# Exploring a nanobody interface with ClpS

ClpS is the adapter protein that delivers substrates to the ATP-dependent Clp protease, and the version studied here came from Cyanobacteriota. The site combined a polar loop with helices bearing methionine and valine side chains.

Target sequence: MSVETLEKRSTNRKLAPRYRVLLHNDDYNSMEYVVQVLMQTVPSITQPQAVSIMMEAHTNGMALVITCAQEHAEFYCETLKNHGLTSTIEPEE

Starting nanobody: QLQLVESGGGLVQAGGSMRLSCAASRNIRWYEIGWHRQAPGKQRELVAKIFLGYILYADSVKGRFTISRDNTKNTVYLQMNSLKVEDTAVYYCAATKNGNTWDYWGQGTQVTVSS

A model of the two together, with the target as the first chain:
């Protein structure tokens, strides 16, 4: 087993893995609250987009909120959960 | 308290058209509004719903019925075209804030479609 020479650089500069932030159906919070929390949590989301996300989650059980870098996805997911919404993340692949 | 009042029902020939109105006692911007119907001896069923610009129809009425909203009048409409005898029912307007349960109901308006 040879001693590997350590490469002191960004030898594996791959794009950071992307994660999907999902919103799940919510039987307790008002639709106004869900829309407002989505917009406050993810500033790039417009009101029409937030409404579509919320309605899709209600209709289909879950909806995609955003695809982003892992650290942002974790932050968004935790923030949504801290506001009483049900959210998960999954790798984009 | 939100109050809902339906109007516009009556008797119509099959193939005809009718427009129902649901007048709300206050601003309904953040309410989902739905039209439901109940035929005698049958379960009440959702016909159409609207929340802001998001609209959904029951399969049985797609292409024939159109739901719309006039926020300046706090009124939701159901335009019913190509009416069939099986559309005969009491039509109810209902509202929800959480999308889960319909919390507010009007008293209903009868629609009768004769052949």
């Amino acid at each position: 087993m040879s001693v590997e020479t350590l490469e002191k650089r960004s030898t594996n500069r791959k794009l950071a893995p992307r994660y999907r932030v999902l919103l799940h159906n919510d039987d307790y919070n008002s639709m106004e609250y869900v829309v407002q929390v989505l917009m406050q949590t993810v500033p790039s989301i417009t009101q029409p987009q937030a409404v579509s996300i919320m309605m899709e989650a209600h209709t289909n059980g879950m909806a995609l909120v955003i695809t982003c870098a892992q650290e942002h996805a974790e932050f968004y997911c935790e923030t949504l959960k801290n506001h009483g919404l049900t959210s998960t993340i999954e790798p984009e692949e | 308290q939100l109050q809902l009042v339906e109007s516009g029902g009556g008797l119509v020939q099959a193939g005809g058209s009718m427009r129902l109105s649901c007048a709300a006692s206050r601003n309904i911007r953040w309410y989902e509004i739905g039209w439901h119907r109940q035929a005698p001896g049958k379960q009440r069923e959702l016909v159409a719903k609207i929340f802001l610009g998001y609209i959904l129809y029951a399969d049985s009425v797609k292409g024939r019925f159109t739901i719309s909203r006039d926020n300046t009048k706090n009124t939701v409409y159901l335009q019913m075209n190509s009416l069939k005898v099986e559309d005969t029912a009491v039509y109810y307007c209902a509202a929800t804030k959480n999308g889960n349960t319909w919390d507010y109901w009007g008293q209903g308006t009868q629609v009768t479609v004769s052949s």

Every structure and every change in binding described here was predicted, not measured. Each mutant was built from, and compared with, the best design so far, called the reference. Residues are numbered sequentially along each chain, not by an antibody scheme, and all replacements were in the binder.

## R to E at position 29

This CDR1 mutant scored above the starting design and became the reference. Arginine had hydrogen-bonded to target Q47, whereas glutamate made no lasting contact. The contacts alone did not explain the gain.

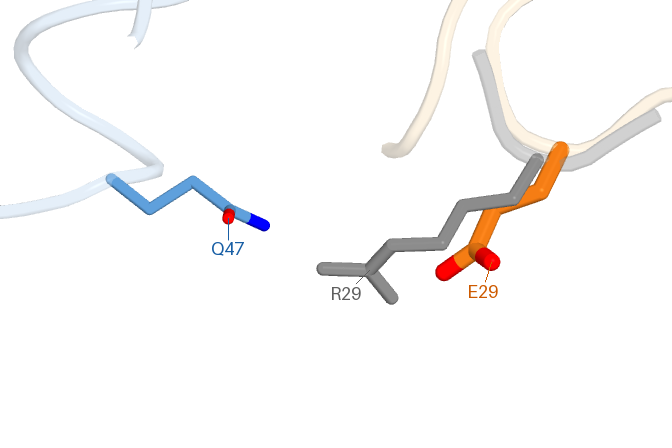
R to E at position 29 beside target Q47, with the old side chain gray, the new one orange and the target blue. Each close-up shows one of several predicted models, with close polar atoms joined by dashes; only those that persist from model to model count as bonds in the text.

## F to Y at position 51, Y to N at position 54

Together, these CDR2 replacements scored far below the reference. Binder F51 had rested against target M31, V51, M54 and M55, and binder Y54 against target M55. The mutant could not be placed reliably. A hydroxyl added to a hydrophobic patch could have been costly, as could the loss of a ring, but the effects were not separated.

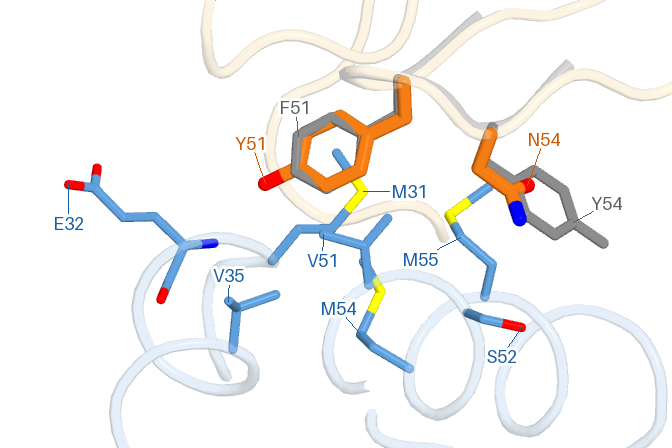
F to Y at position 51 and Y to N at position 54, with target M31, V51, M54 and M55.

## D to S at position 103

The mutant scored about level with the reference and was not kept. Neither side chain at this CDR3 position held a contact with ClpS. Binder N100 lost a hydrogen bond to the backbone of target D27, apparently at little cost.

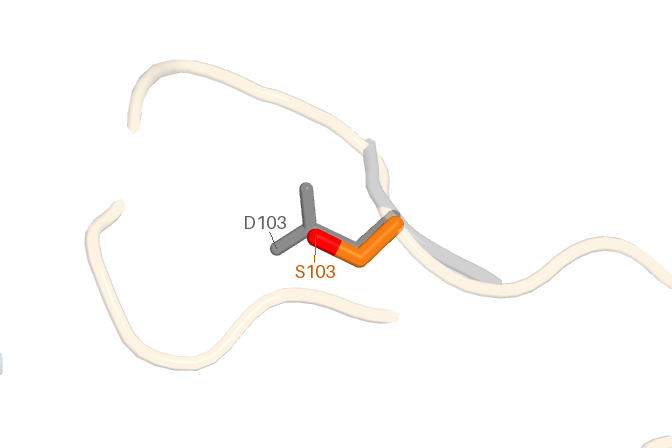
D to S at position 103, with no target residue near enough to draw.

## Y to I at position 31, Y to V at position 54

This pair scored far below the reference. Binder Y31, in CDR1, had only grazed target M31, while binder Y54 had lain against target M55. With smaller, branched side chains in place of both rings, no dependable binding arrangement emerged. Either replacement could have been responsible.

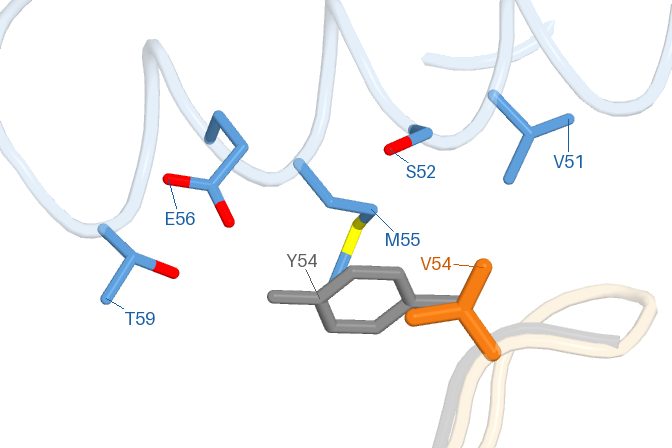
Y to V at position 54, overlaid on the reference pose near target S52 and M55.

## Y to F at position 54

Phenylalanine scored below the reference. It kept the ring that had met target M55, yet the mutant's placement became uncertain. Since only the hydroxyl was removed, tyrosine's polar tip probably contributed something that a bare ring could not.

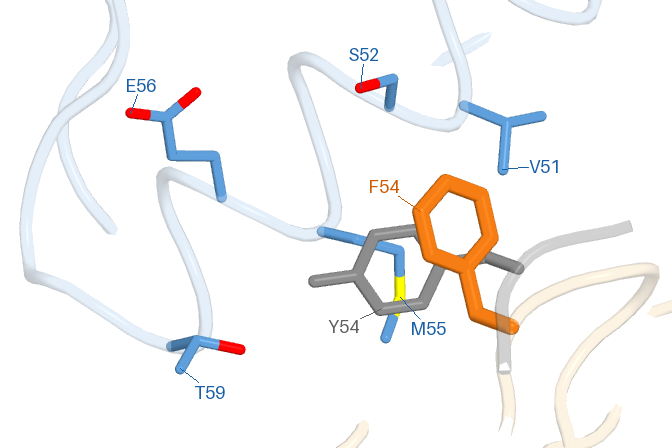
Y to F at position 54, with target S52, M55 and E56.

## E to P at position 32

With proline in this CDR1 position, the design scored far below the reference. Binder E32 had leaned on target M31, and the mutant had no reliable pose. Proline restricts the backbone and lacks an amide hydrogen, so it may have disturbed the local fold as well as that contact.

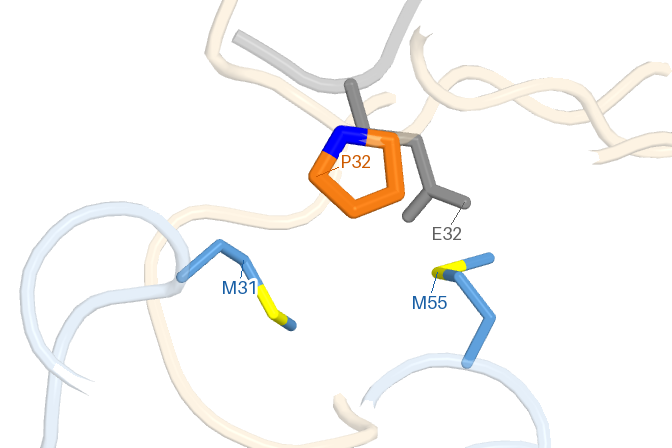
E to P at position 32, with target M31 and M55.

## T to F at position 96

This CDR3 replacement scored far below the reference. Threonine had just brushed target M31, and with phenylalanine the complex could not be modelled with confidence. A large ring may have been hard to accommodate: a light contact need not mean there is space to fill.

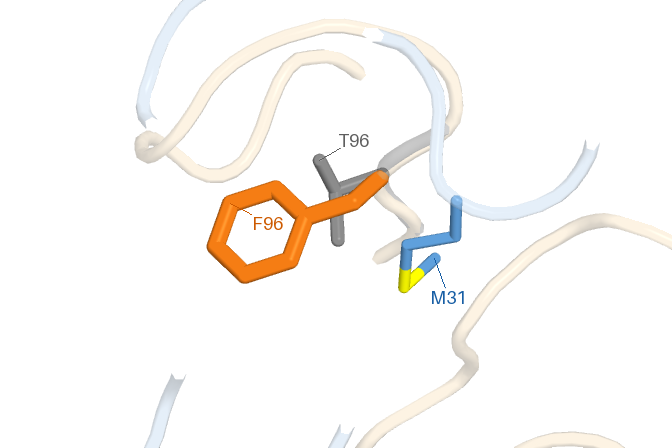
T to F at position 96, overlaid on the reference pose beside target M31.

## F to L at position 51, Y to L at position 54

The double leucine mutant scored far below the reference. The rings had together covered target M31, V51, M54 and M55, and without them the pose was uncertain. Leucine is also hydrophobic, which suggested that size, shape or the tyrosine hydroxyl mattered too.

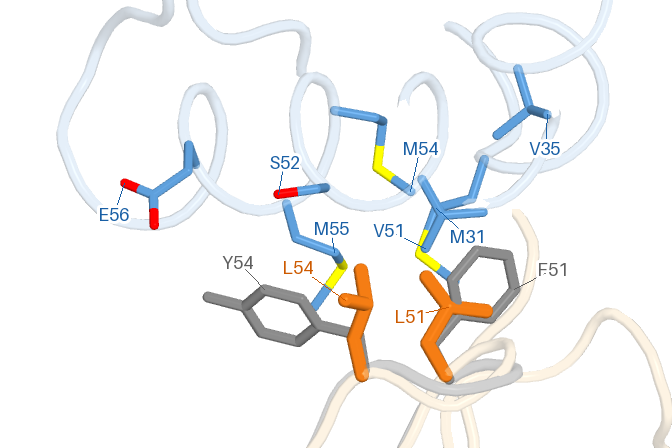
F to L at position 51 and Y to L at position 54, overlaid on the reference pose near target M31, V51, M54 and M55.

## L to F at position 52

Phenylalanine at this CDR2 position scored above the reference and was carried forward. Like leucine, it touched target V51. Elsewhere, binder W30 gained contacts with target M31 and Q47 and a hydrogen bond to target E32, while binder N100 lost its bond to the backbone of target D27. The broader side chain may have helped seat the tryptophan.

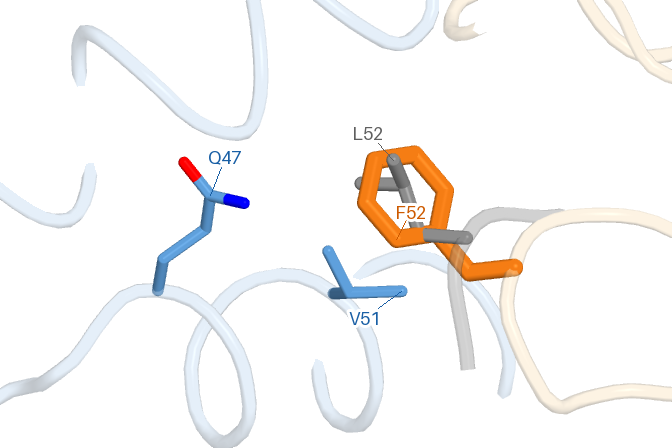
L to F at position 52, with target Q47 and V51.

## W to F at position 30

The smaller aromatic in CDR1 scored far below the new reference. Tryptophan had spanned target M31, E32, V35 and Q47, whereas phenylalanine reached only E32 and V35. Lacking the indole NH, it also lost the hydrogen bond to target E32. Reduced coverage was a likely cause of the drop.

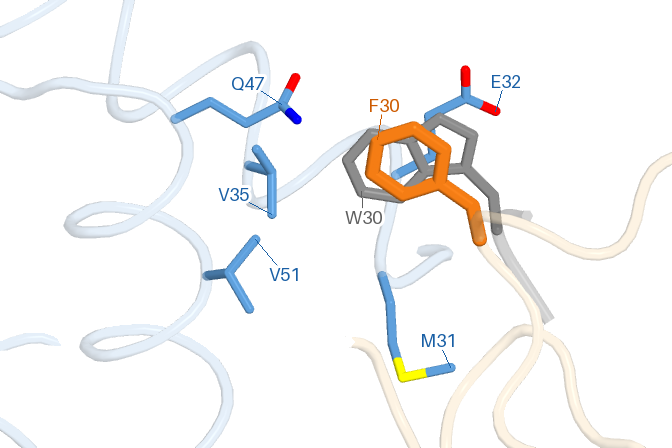
W to F at position 30, with target M31, E32, V35 and Q47.

## G to D at position 53, K to R at position 97

This mutant scored above the reference, and both replacements were kept. Position 53, in CDR2, had no persistent target contact before or after. In CDR3, arginine preserved lysine's backbone-to-backbone hydrogen bond with target M31.

Binder W30 gained contact with target V51 but lost its hydrogen bond to target E32, and binder N98 settled against target D27. The benefit may therefore have been indirect, and neither replacement could be credited alone.

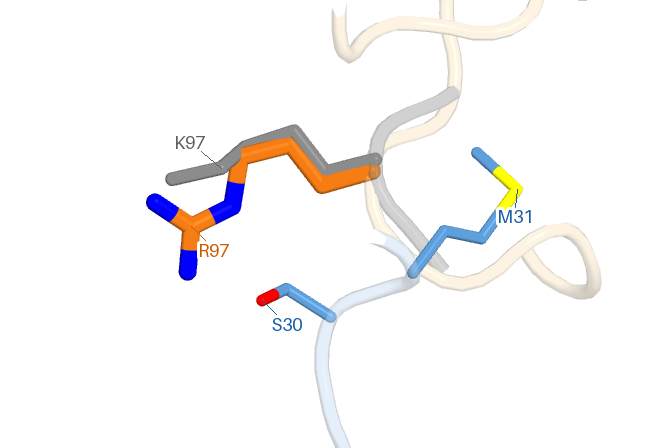
K to R at position 97, with target S30 and M31.

## T to F at position 96, G to H at position 99

These CDR3 replacements scored far below the reference. Phenylalanine pressed against target M31 and H58, where threonine had only skimmed M31. Histidine met target D26, M31, M54 and H58, but glycine's backbone hydrogen bond to H58 was gone.

Binder W30 also lost target V51, and binder N98 lost its packing and hydrogen bond with target D27. The added bulk seemed to win new contacts by displacing more useful ones.

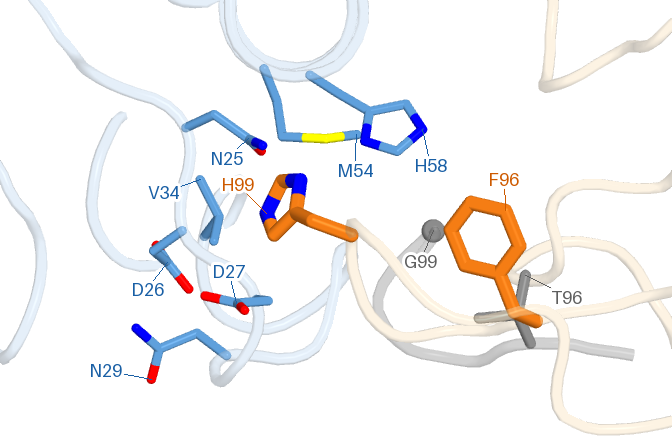
T to F at position 96 and G to H at position 99, with target D26, D27, M54 and H58.

## N to L at position 98

Leucine here in CDR3 scored below the reference. Asparagine had lain against target D27 and hydrogen-bonded to its backbone. Leucine, similar in size but nonpolar, touched target S30 instead. Binder W30 also lost target M31 and V51, and binder Y54 lost a hydrogen bond it had been making to target S52. The polar link to the loop may have helped align the whole interface.

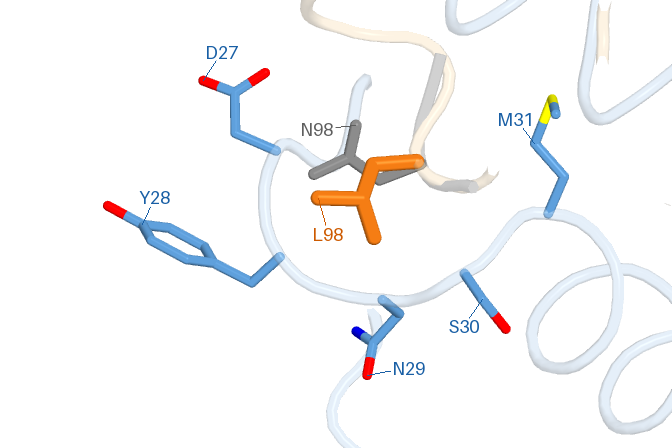
N to L at position 98, with target D27 through M31.

## W to A at position 30

The alanine mutant scored far below the reference. Tryptophan had covered target M31, E32, V35, Q47 and V51, and no trustworthy pose remained without it. A methyl group was presumably much too small for that surface.

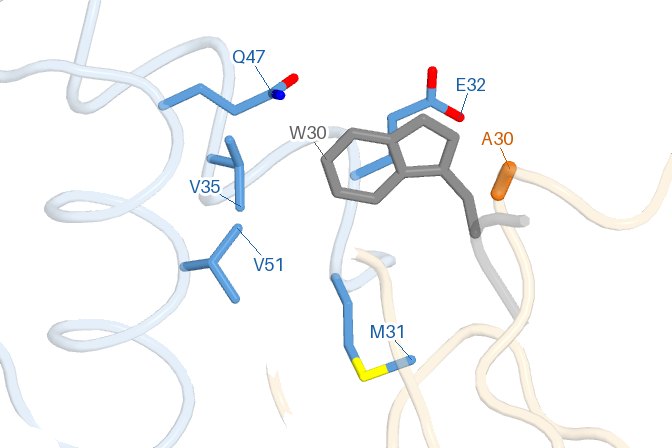
W to A at position 30, with target M31, E32, V35, Q47 and V51.

## W to R at position 30

Arginine also scored far below the reference, and the mutant's placement was unresolved. It could in principle pair with target E32, but a flexible, charged side chain was probably a poor substitute for a flat indole over target M31, V35 and V51.

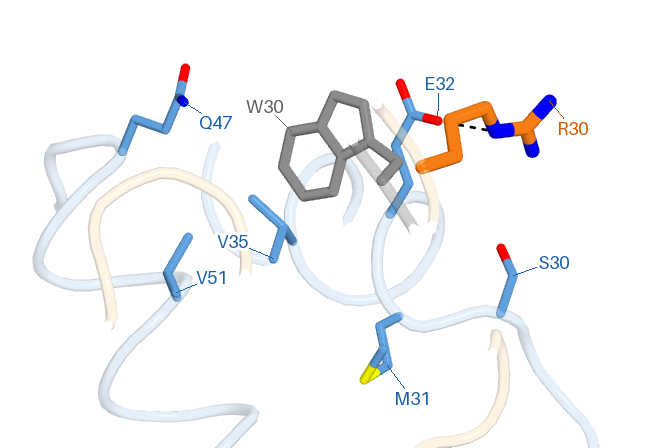
W to R at position 30, with target M31, E32, V35 and V51.

## R to I at position 97, N to Y at position 98

The combination scored below the reference. Isoleucine retained the backbone hydrogen bond to target M31, which used no side-chain atoms. Tyrosine lay along target Y28, N29 and S30, giving up asparagine's hold on target D27. That loss echoed the leucine mutant at position 98, although removing the arginine could also have contributed.

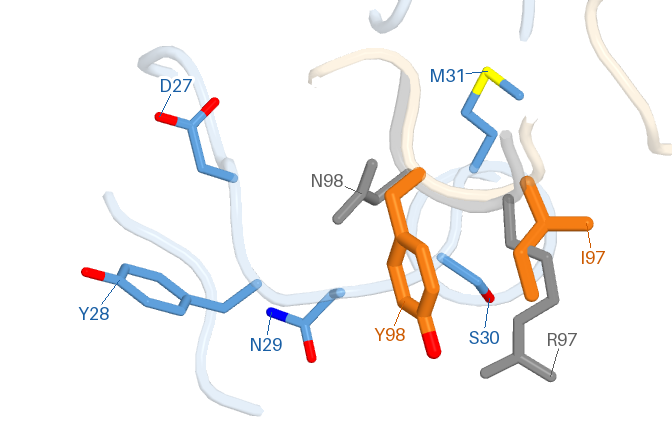
R to I at position 97 and N to Y at position 98, with target D27 through M31.

## F to M at position 51

With methionine, the design scored far below the reference. It touched the same target residues as phenylalanine (M31, M54 and M55), but binder W30 lost target V51 and binder Y54 lost its hydrogen bond to target S52. The rigid ring may have supported its neighbors in a way that a flexible chain could not.

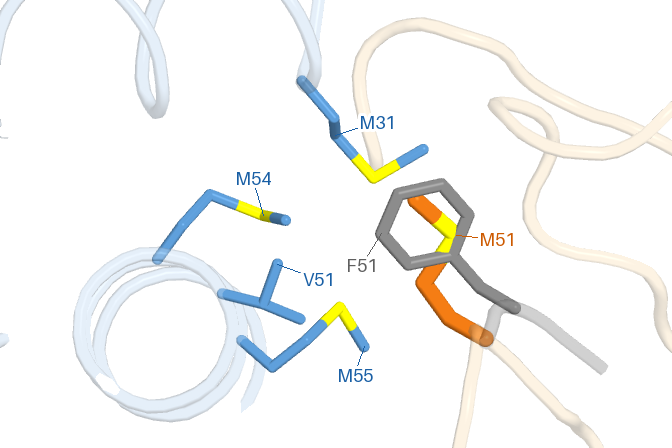
F to M at position 51, with target M31, V51, M54 and M55.

## What the predictions favored

The best design combined R to E at position 29, L to F at position 52, G to D at position 53 and K to R at position 97. It scored far above the start, and its interface was predicted with moderate confidence.

Final nanobody: QLQLVESGGGLVQAGGSMRLSCAASRNIEWYEIGWHRQAPGKQRELVAKIFFDYILYADSVKGRFTISRDNTKNTVYLQMNSLKVEDTAVYYCAATRNGNTWDYWGQGTQVTVSS

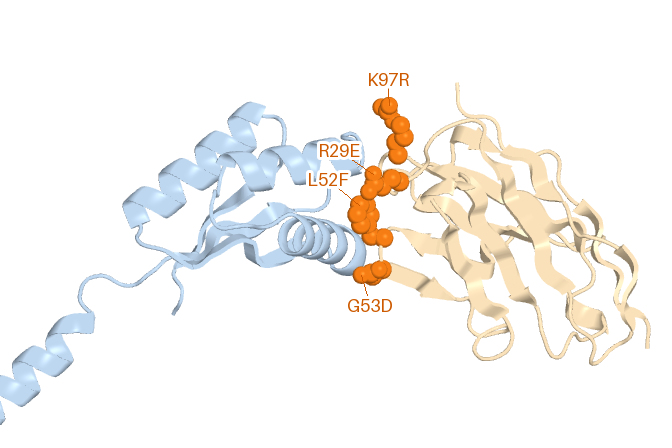
The final complex, with the target pale blue, the binder pale orange and side chains that differ from the start as orange spheres.

Against the ClpS helices, the predictions favored aromatics: a broad tryptophan at position 30 over target M31, V35 and V51, phenylalanine at 51 among the target's methionines, phenylalanine at 52 on target V51, and tyrosine at 54 to lie on target M55 and hydrogen-bond to target S52.

In CDR3, they favored hydrogen bonds: from the backbone at position 97 to target M31, from asparagine at 98 to the backbone of target D27, and from glycine at 99 to target H58. They disfavored replacing the rings at 30, 51 or 54, introducing proline at 32, crowding position 96 with a ring, and trading the polar CDR3 links for extra packing.